The target is a GntR C-terminal domain-containing protein from Microbacteriaceae.

Target sequence: MTESAAISRYGRFERAQEIAAYEGLRDLILSRAIAAGEPLAVERLSDDLDVEPEQLRTAITQLASELLVVRDESGEFCVAPVTAEIVTELFDARTVIEIGAIDAHAARIDDRELAVLDRLARELAGIVAEPLPDLERFLEASHDYHAHVVGLARSAPLSAAYLRLGISRLWRASIADLDWWNLFDVRHHGELTEALRSRDVARAKALVYEHQEQVKRLVHDVIDRTGGSL

Starting binder sequence: GMTAKERLKEMFDRLEEAFSAYRRSGGDPESEKELRKAVRDAYDLLDELRGDEGARNIRVLSEVLREDARDLQELLDKNR

Predicted structure:
Amino acid sequence: MTESAAISRYGRFERAQEIAAYEGLRDLILSRAIAAGEPLAVERLSDDLDVEPEQLRTAITQLASELLVVRDESGEFCVAPVTAEIVTELFDARTVIEIGAIDAHAARIDDRELAVLDRLARELAGIVAEPLPDLERFLEASHDYHAHVVGLARSAPLSAAYLRLGISRLWRASIADLDWWNLFDVRHHGELTEALRSRDVARAKALVYEHQEQVKRLVHDVIDRTGGSL
Amino acid sequence: GMTAKERLKEMFDRLEEAFSAYRRSGGDPESEKELRKAVRDAYDLLDELRGDEGARNIRVLSEVLREDARDLQELLDKNR
């Protein structure tokens, strides 16, 4: 009987408000409604999001741990600029987590897990094959695919850590007008799924490394075109 | 009239109070009946507020309330 979570009902409204503050501020940052380097005006933002300043301060602390918020030279919280250095650090962290999950757990992958990966890989290939491929759908499906790979570890803390490193929304607007489907190796997800199906752990890890290096180069090129940060 | 946010806060408070009473009584029939009623009323409120979920705050509050109602329903069903 799992009674601990069910018996701990105190403060659920306040908890929901903290979630709303976090999601609201994160979305403002990721949509570029608050630009990089822009100070976070706590009183105005808490009014805009209909939450208390304390709840927003909690959200700011969490976003800082996710590298979306930093302190400027005056000590004020602001939206973190997304530089080539930050992109490298974030993608390297995502790579370590994904490869670690593969290394530790891919030999035990079951048919249900493979079916999910196979479905997502086919969806990604289908999106790219459309006459007007939808970038947002592609990025969302790609995120889901890699989150499921990390999910092979069956570790809620690991999955949560990985999800907080996903910042693809910050740079998608910068490539939406490009032939972005030519910038990604759209075979990656299918090839990785087949490596996992055959339990070829070494090949699966190599594919992840190669893919993440390709995406890093793409984002670095975007950053260069936008003057050094997003 | 009460706002959607105020109605959701009252419903959270009702669920918390009803669950606390259920626990203190060791699950006696009267407290169980009241908790089940609160759970039903939470679902009714969620249905009534579906049109208001365009506002992020209302959507998030509703999602958490729905999760709480579901967890309490499952708890009650296991203790039969």

Every structure and outcome described here is a model's prediction, and none has been checked by experiment.

The first design changes Leu61 to Ile in helix 3 of the binder, and predicted affinity rises. Both side chains rest against target Phe13 and Ala16, so the gain may come from how the β-branched shape seats the helix. The pose does shift: binder Asp71 and Leu72 reach target Ile7, while binder Asp68 loses its salt bridge to target Arg9. This design becomes the baseline.

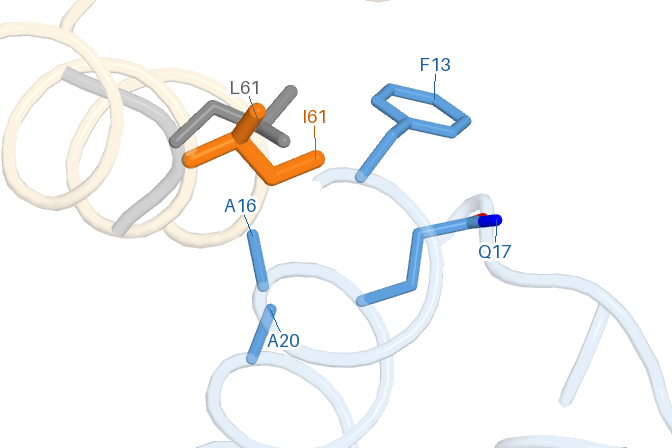
Leu61 to Ile beside target Phe13, Ala16, Gln17 and Ala20, with the old side chain in gray, the new one in orange and target residues in blue. In every panel, a dashed line is a polar contact in that particular model; the description keeps to bonds found in a majority of the models.

Next, Lys5 to Phe in helix 1 is paired with Leu75 to Met in helix 3. Computed binding goes down sharply. Lys5 lies against target Phe13, forms salt bridges with target Asp50 and Glu52, and hydrogen-bonds to the Asp50 backbone. Phenylalanine keeps only the Phe13 contact. Met75 gives up the leucine's faint touch on target Ser4, and the binder shifts away from target Ile7. The lost charge is a likely culprit, though the pair cannot establish that, and neither mutation is kept.

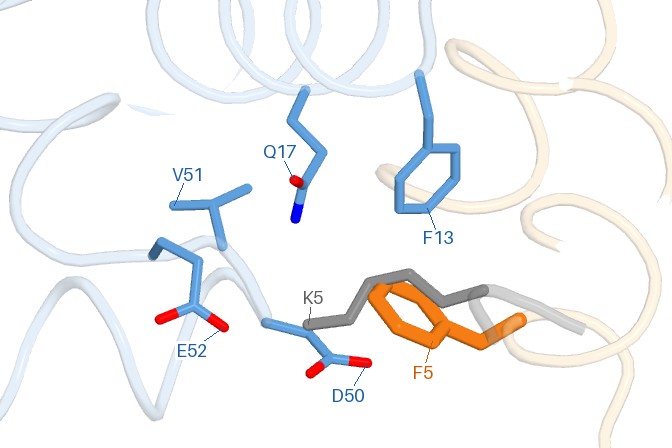
Lys5 to Phe, with target Phe13, Gln17, Asp50, Val51 and Glu52.

With Lys5 to Leu alone, the binder is less likely to bind, by the model. Leucine also preserves the contact with target Phe13 while losing both salt bridges and the hydrogen bond. Lysine apparently does two jobs here: its methylene chain covers the aromatic ring, and its amine meets the acidic residues beyond. A hydrocarbon can do only the first, so Lys5 stays.

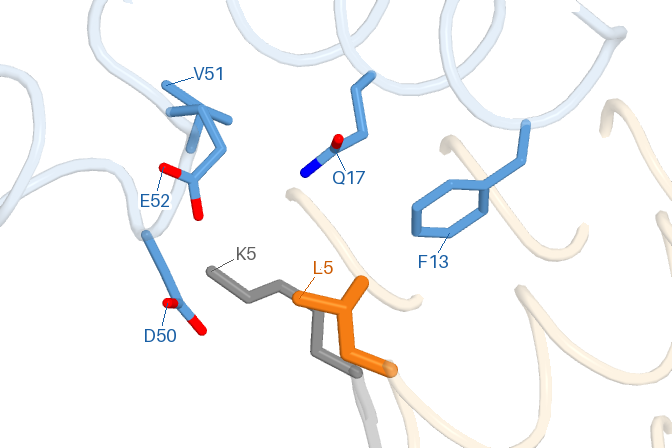
Lys5 to Leu, shown with target Phe13, Gln17, Asp50, Val51 and Glu52.

The following design combines Phe19 to Tyr in helix 1 with Val60 to Tyr in helix 3, and predicted affinity rises. Val60 touches only Ile19 and Ala20 on the target helix. Tyr60 extends across target Ala20, Glu23 and Gly24 and hydrogen-bonds to Asp27. Alanine and glycine leave room for a ring to lie close to a helix, and the hydroxyl suits the carboxylate at the far end.

Meanwhile, binder position 19 trades target Ser4, Ile7 and Ser8 for Tyr10. The pose shifts, bringing binder Phe12 onto target Gly11 and Ala16, although binder Asp68 loses its salt bridge to target Arg12. Either tyrosine could be responsible for the gain, and both enter the baseline.

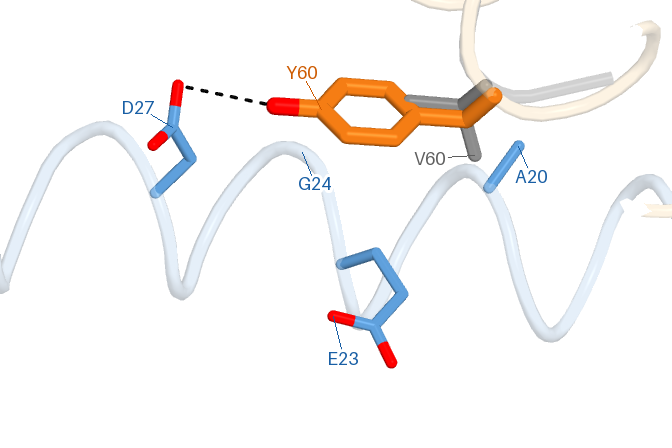
Val60 to Tyr, with the old binder laid onto the new pose beside target Ala20, Glu23, Gly24 and Asp27.

Changing Glu53 to Ala in helix 2 leaves computed binding about level. Neither side chain makes a lasting contact with the target. A hydrogen bond appears between binder Asn57 and target Asp50, but brings no evident benefit, and the baseline is unchanged.

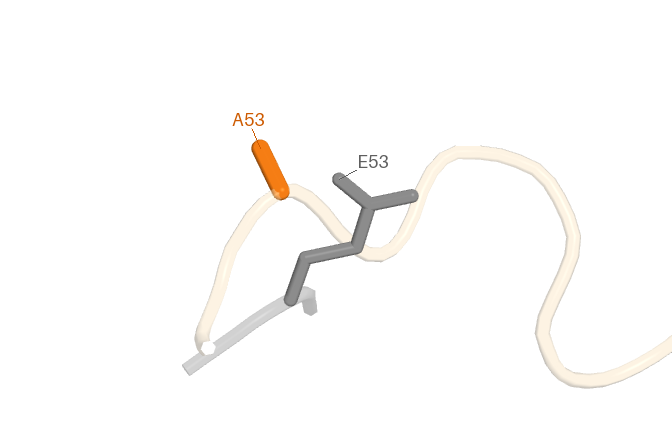
Glu53 to Ala, with no target residue near enough to be drawn.

Phe12 to Leu in helix 1, together with Ala55 to His in the loop before helix 3, makes the binder far less likely to bind, by the model. The variant cannot be placed reliably on the target, so there are no new contacts to read. In the baseline, Phe12 spans target Gly11, Arg12, Phe13 and Ala16, whereas Ala55 has no steady partner. Losing the broad ring is the more obvious explanation, but the histidine could also disturb the loop. Both mutations are dropped.

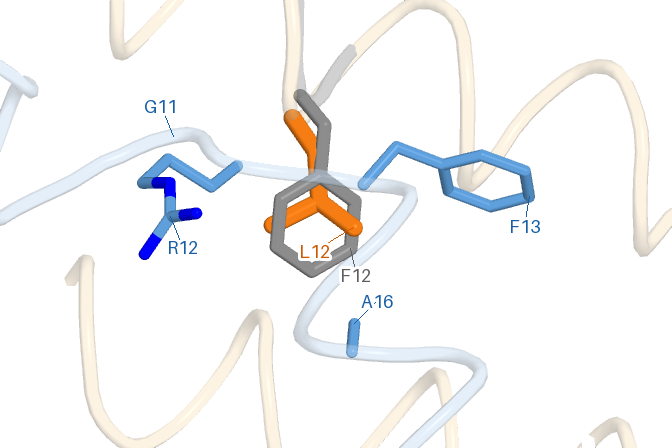
Phe12 to Leu, with the variant laid onto the earlier pose beside target Gly11, Arg12, Phe13 and Ala16.

Predicted affinity falls when Asn57 to Ser is combined with Tyr60 to Ile, both in helix 3. Ser57 still hydrogen-bonds to target Asp50, though no longer to its backbone. Ile60 retreats to target Ile19 and Ala20, the same patch that valine covers, and the hydrogen bond to target Asp27 disappears. As the pose shifts, binder Tyr19 leaves target Tyr10 and binder Phe12 loses target Gly11 and Ala16. This suggests that the reach of Tyr60 helps set the whole pose, although the serine may contribute to the loss. The baseline stands.

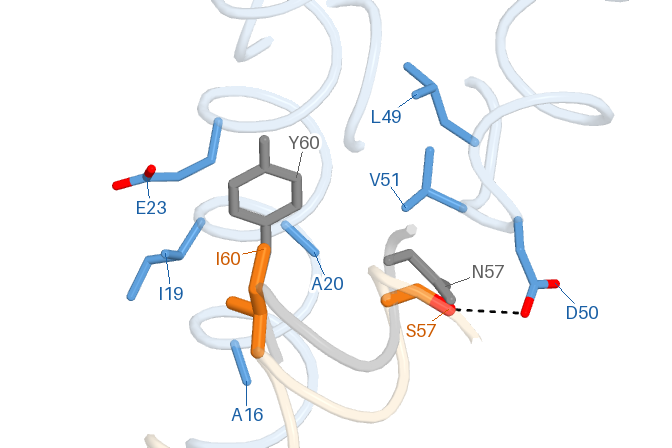
Tyr60 to Ile and Asn57 to Ser, with target Ala16, Ile19, Ala20, Glu23, Leu49, Asp50 and Val51.

Another helix 3 design takes Tyr60 to Trp and Leu72 to Phe. Computed binding goes down steeply, and no dependable arrangement of the complex emerges. Tryptophan is wider than tyrosine and lacks the hydroxyl that meets target Asp27. Phenylalanine may crowd target Tyr10, which Leu72 already touches. Either enlargement could spoil the fit, and neither is carried forward.

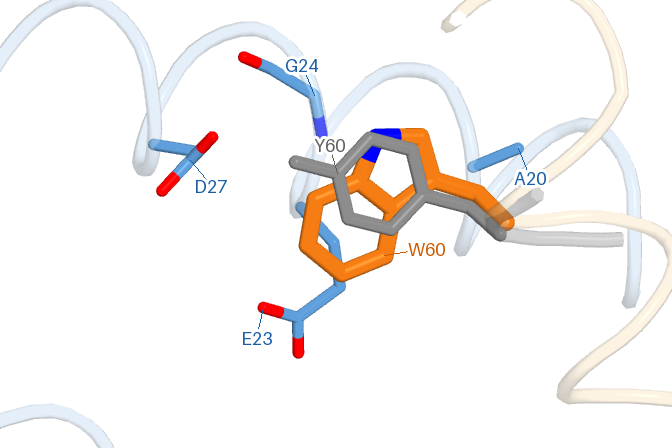
Tyr60 to Trp, with the variant laid onto the earlier pose beside target Ala20, Glu23, Gly24 and Asp27.

With Asp71 to Asn and Leu72 to Asn, further along helix 3, predicted affinity falls a long way. Both original residues lie against target Tyr10, and neither asparagine holds on to it. Binder Glu16 also loses target Ser8 and Gly11, and a restored salt bridge from binder Asp68 to target Arg12 does not compensate. A short polar amide is probably a poor substitute for leucine against an aromatic ring, though the lost charge at 71 may matter too. The baseline keeps Asp71 and Leu72.

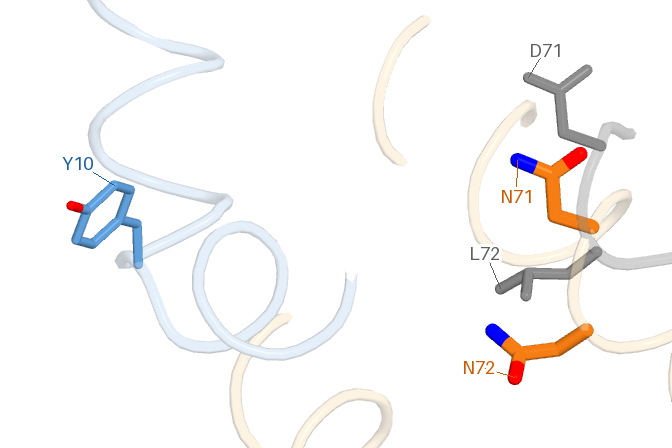
Asp71 to Asn and Leu72 to Asn beside target Tyr10.

Ala55 to Asn in the loop and Arg56 to Ser at the start of helix 3 come next, and the binder is more likely to bind, by the model. The contacts do not explain why. Position 55 has no steady partner before or after. Arg56, which forms a salt bridge with target Asp27 in the starting design, by now touches only target Leu49, and serine just grazes that residue and target Gly24. Perhaps a small side chain is easier to accommodate near Tyr60, or the new residues suit the turn into the helix. Both join the baseline.

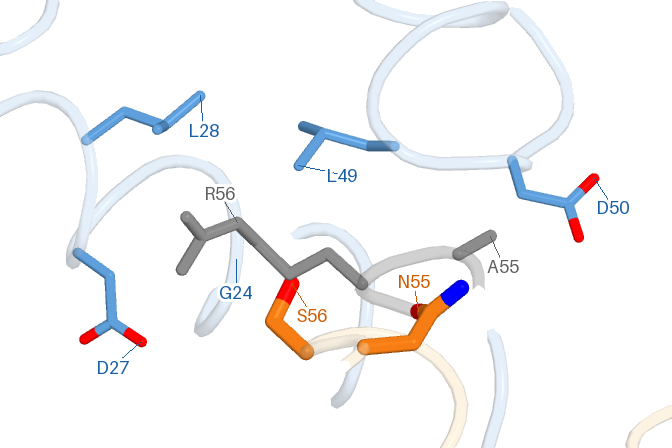
Arg56 to Ser and Ala55 to Asn, with target Gly24, Asp27, Leu28, Leu49 and Asp50.

Pairing Glu16 to Val in helix 1 with Leu72 to Lys in helix 3 sends computed binding far down, and the model finds no convincing placement for the binder. Both positions face the same target loop, with Glu16 against Ser8 and Gly11 and Leu72 against Tyr10. Valine is shorter than glutamate and less comfortable in a helix, while lysine brings positive charge toward a loop containing Arg9 and Arg12. Either might be to blame, and both are discarded.

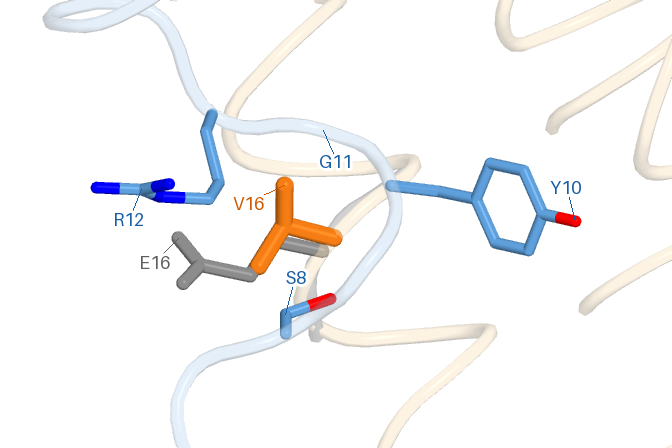
Glu16 to Val, with the variant laid onto the earlier pose beside target Ser8, Tyr10, Gly11 and Arg12.

For Asp52 to Glu in helix 2 with Asn57 to Ala in helix 3, predicted affinity is essentially unchanged. Position 52 stays clear of the target, and Ala57 touches target Asp50 as the asparagine does. Binder Asn55 gains a hydrogen bond to that same aspartate. The amide at 57 seems dispensable in this setting, but the baseline remains as it is.

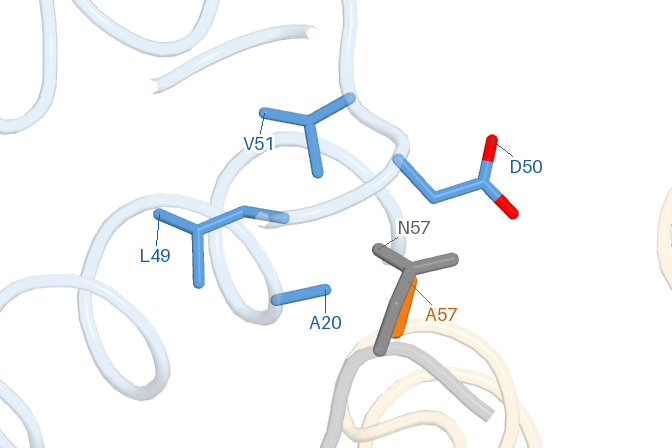
Asn57 to Ala, with target Ala20, Leu49, Asp50 and Val51.

The single mutation Asp68 to Ala in helix 3 makes the design much less likely to bind, by the model. Alanine still touches target Tyr10, but the hydrogen bond to the backbone of target Gly11 is gone. With no other contacts changing, that bond is the likely cause: a carboxylate accepting a backbone NH can pin an otherwise flexible loop. The nearby target arginines may also favor a negative charge. Asp68 is retained.

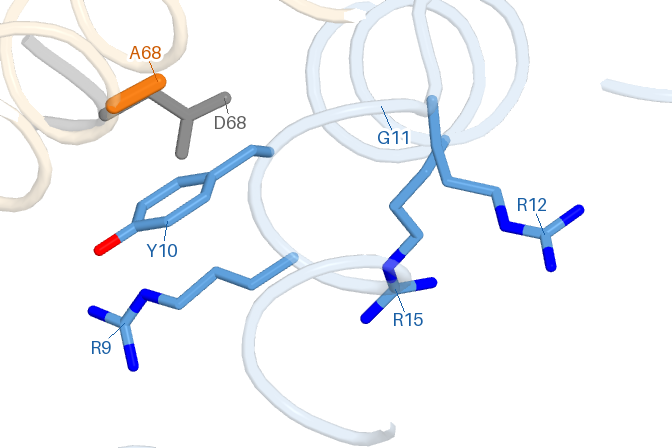
Asp68 to Ala, with target Arg9, Tyr10, Gly11, Arg12 and Arg15.

Glu53 to Ala is then tried on the current baseline, and computed binding holds roughly steady. This helix 2 position again has no persistent target contact with either side chain, so the glutamate is left in place.

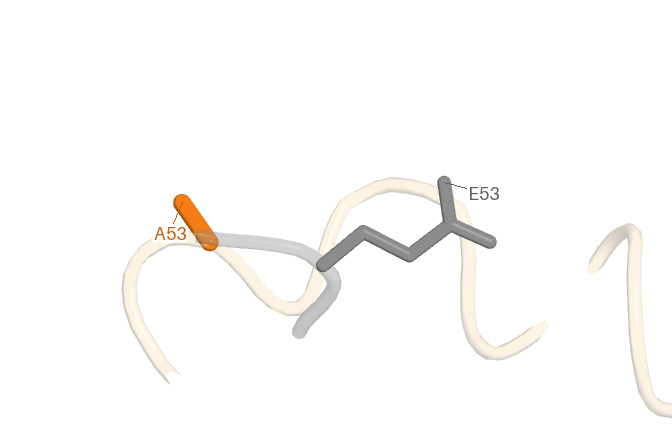
Glu53 to Ala, with no target residue within drawing range.

When Phe12 to Ser in helix 1 accompanies Ile61 to Met in helix 3, predicted affinity falls heavily and the binder's position becomes uncertain. In the baseline, both residues contact target Phe13 and Ala16, and Ile61 also reaches target Gln17. Serine removes most of the nonpolar surface at 12, while methionine replaces a compact branch with a flexible chain. The pair probably dismantles a shared hydrophobic patch, though their separate effects are unknown. Neither is adopted.

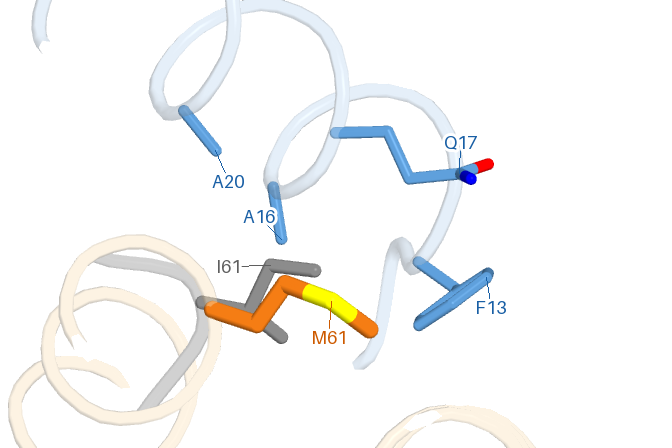
Ile61 to Met, with the variant laid onto the earlier pose beside target Phe13, Ala16, Gln17 and Ala20.

The best design overall carries Phe19 to Tyr, Ala55 to Asn, Arg56 to Ser, Val60 to Tyr and Leu61 to Ile. Its predicted affinity is far above that of the starting binder, and its interface is modelled with confidence.

Final binder sequence: GMTAKERLKEMFDRLEEAYSAYRRSGGDPESEKELRKAVRDAYDLLDELRGDEGNSNIRYISEVLREDARDLQELLDKNR

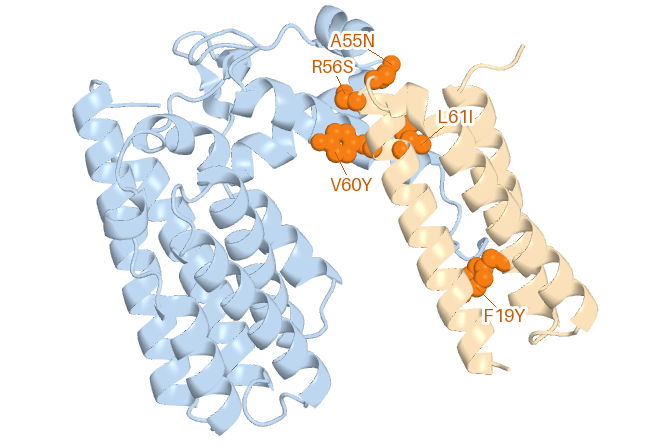
The whole final complex, with the target in pale blue, the binder in pale orange and side chains that differ from the start as orange spheres.

For this target, the predictions favor a nonpolar center, with binder Phe12, Ile61 and Val64 gathered over target Phe13, Ala16 and Ile19. Along the target helix, they favor a tyrosine at binder position 60, lying across Ala20 and Gly24 and reaching Asp27, to which binder Arg59 adds a salt bridge. At the target loop, binder Asp68 bonds to the Gly11 backbone, Glu16 lies alongside, and Tyr19, Asp71 and Leu72 surround target Tyr10. Binder position 5 does best with a long, positive side chain that covers target Phe13 and pairs with Asp50. Binder positions 52, 53 and 57 appear tolerant, and Asn55 with Ser56 is favored for unclear reasons.

The clearest things to avoid, by the model, are removing the charge at binder position 5 and the carboxylate at 68. Shrinking Phe12, exchanging Tyr60 for an aliphatic or bulkier residue, and making Leu72 polar or aromatic also look unfavorable, although that evidence comes only from paired mutations.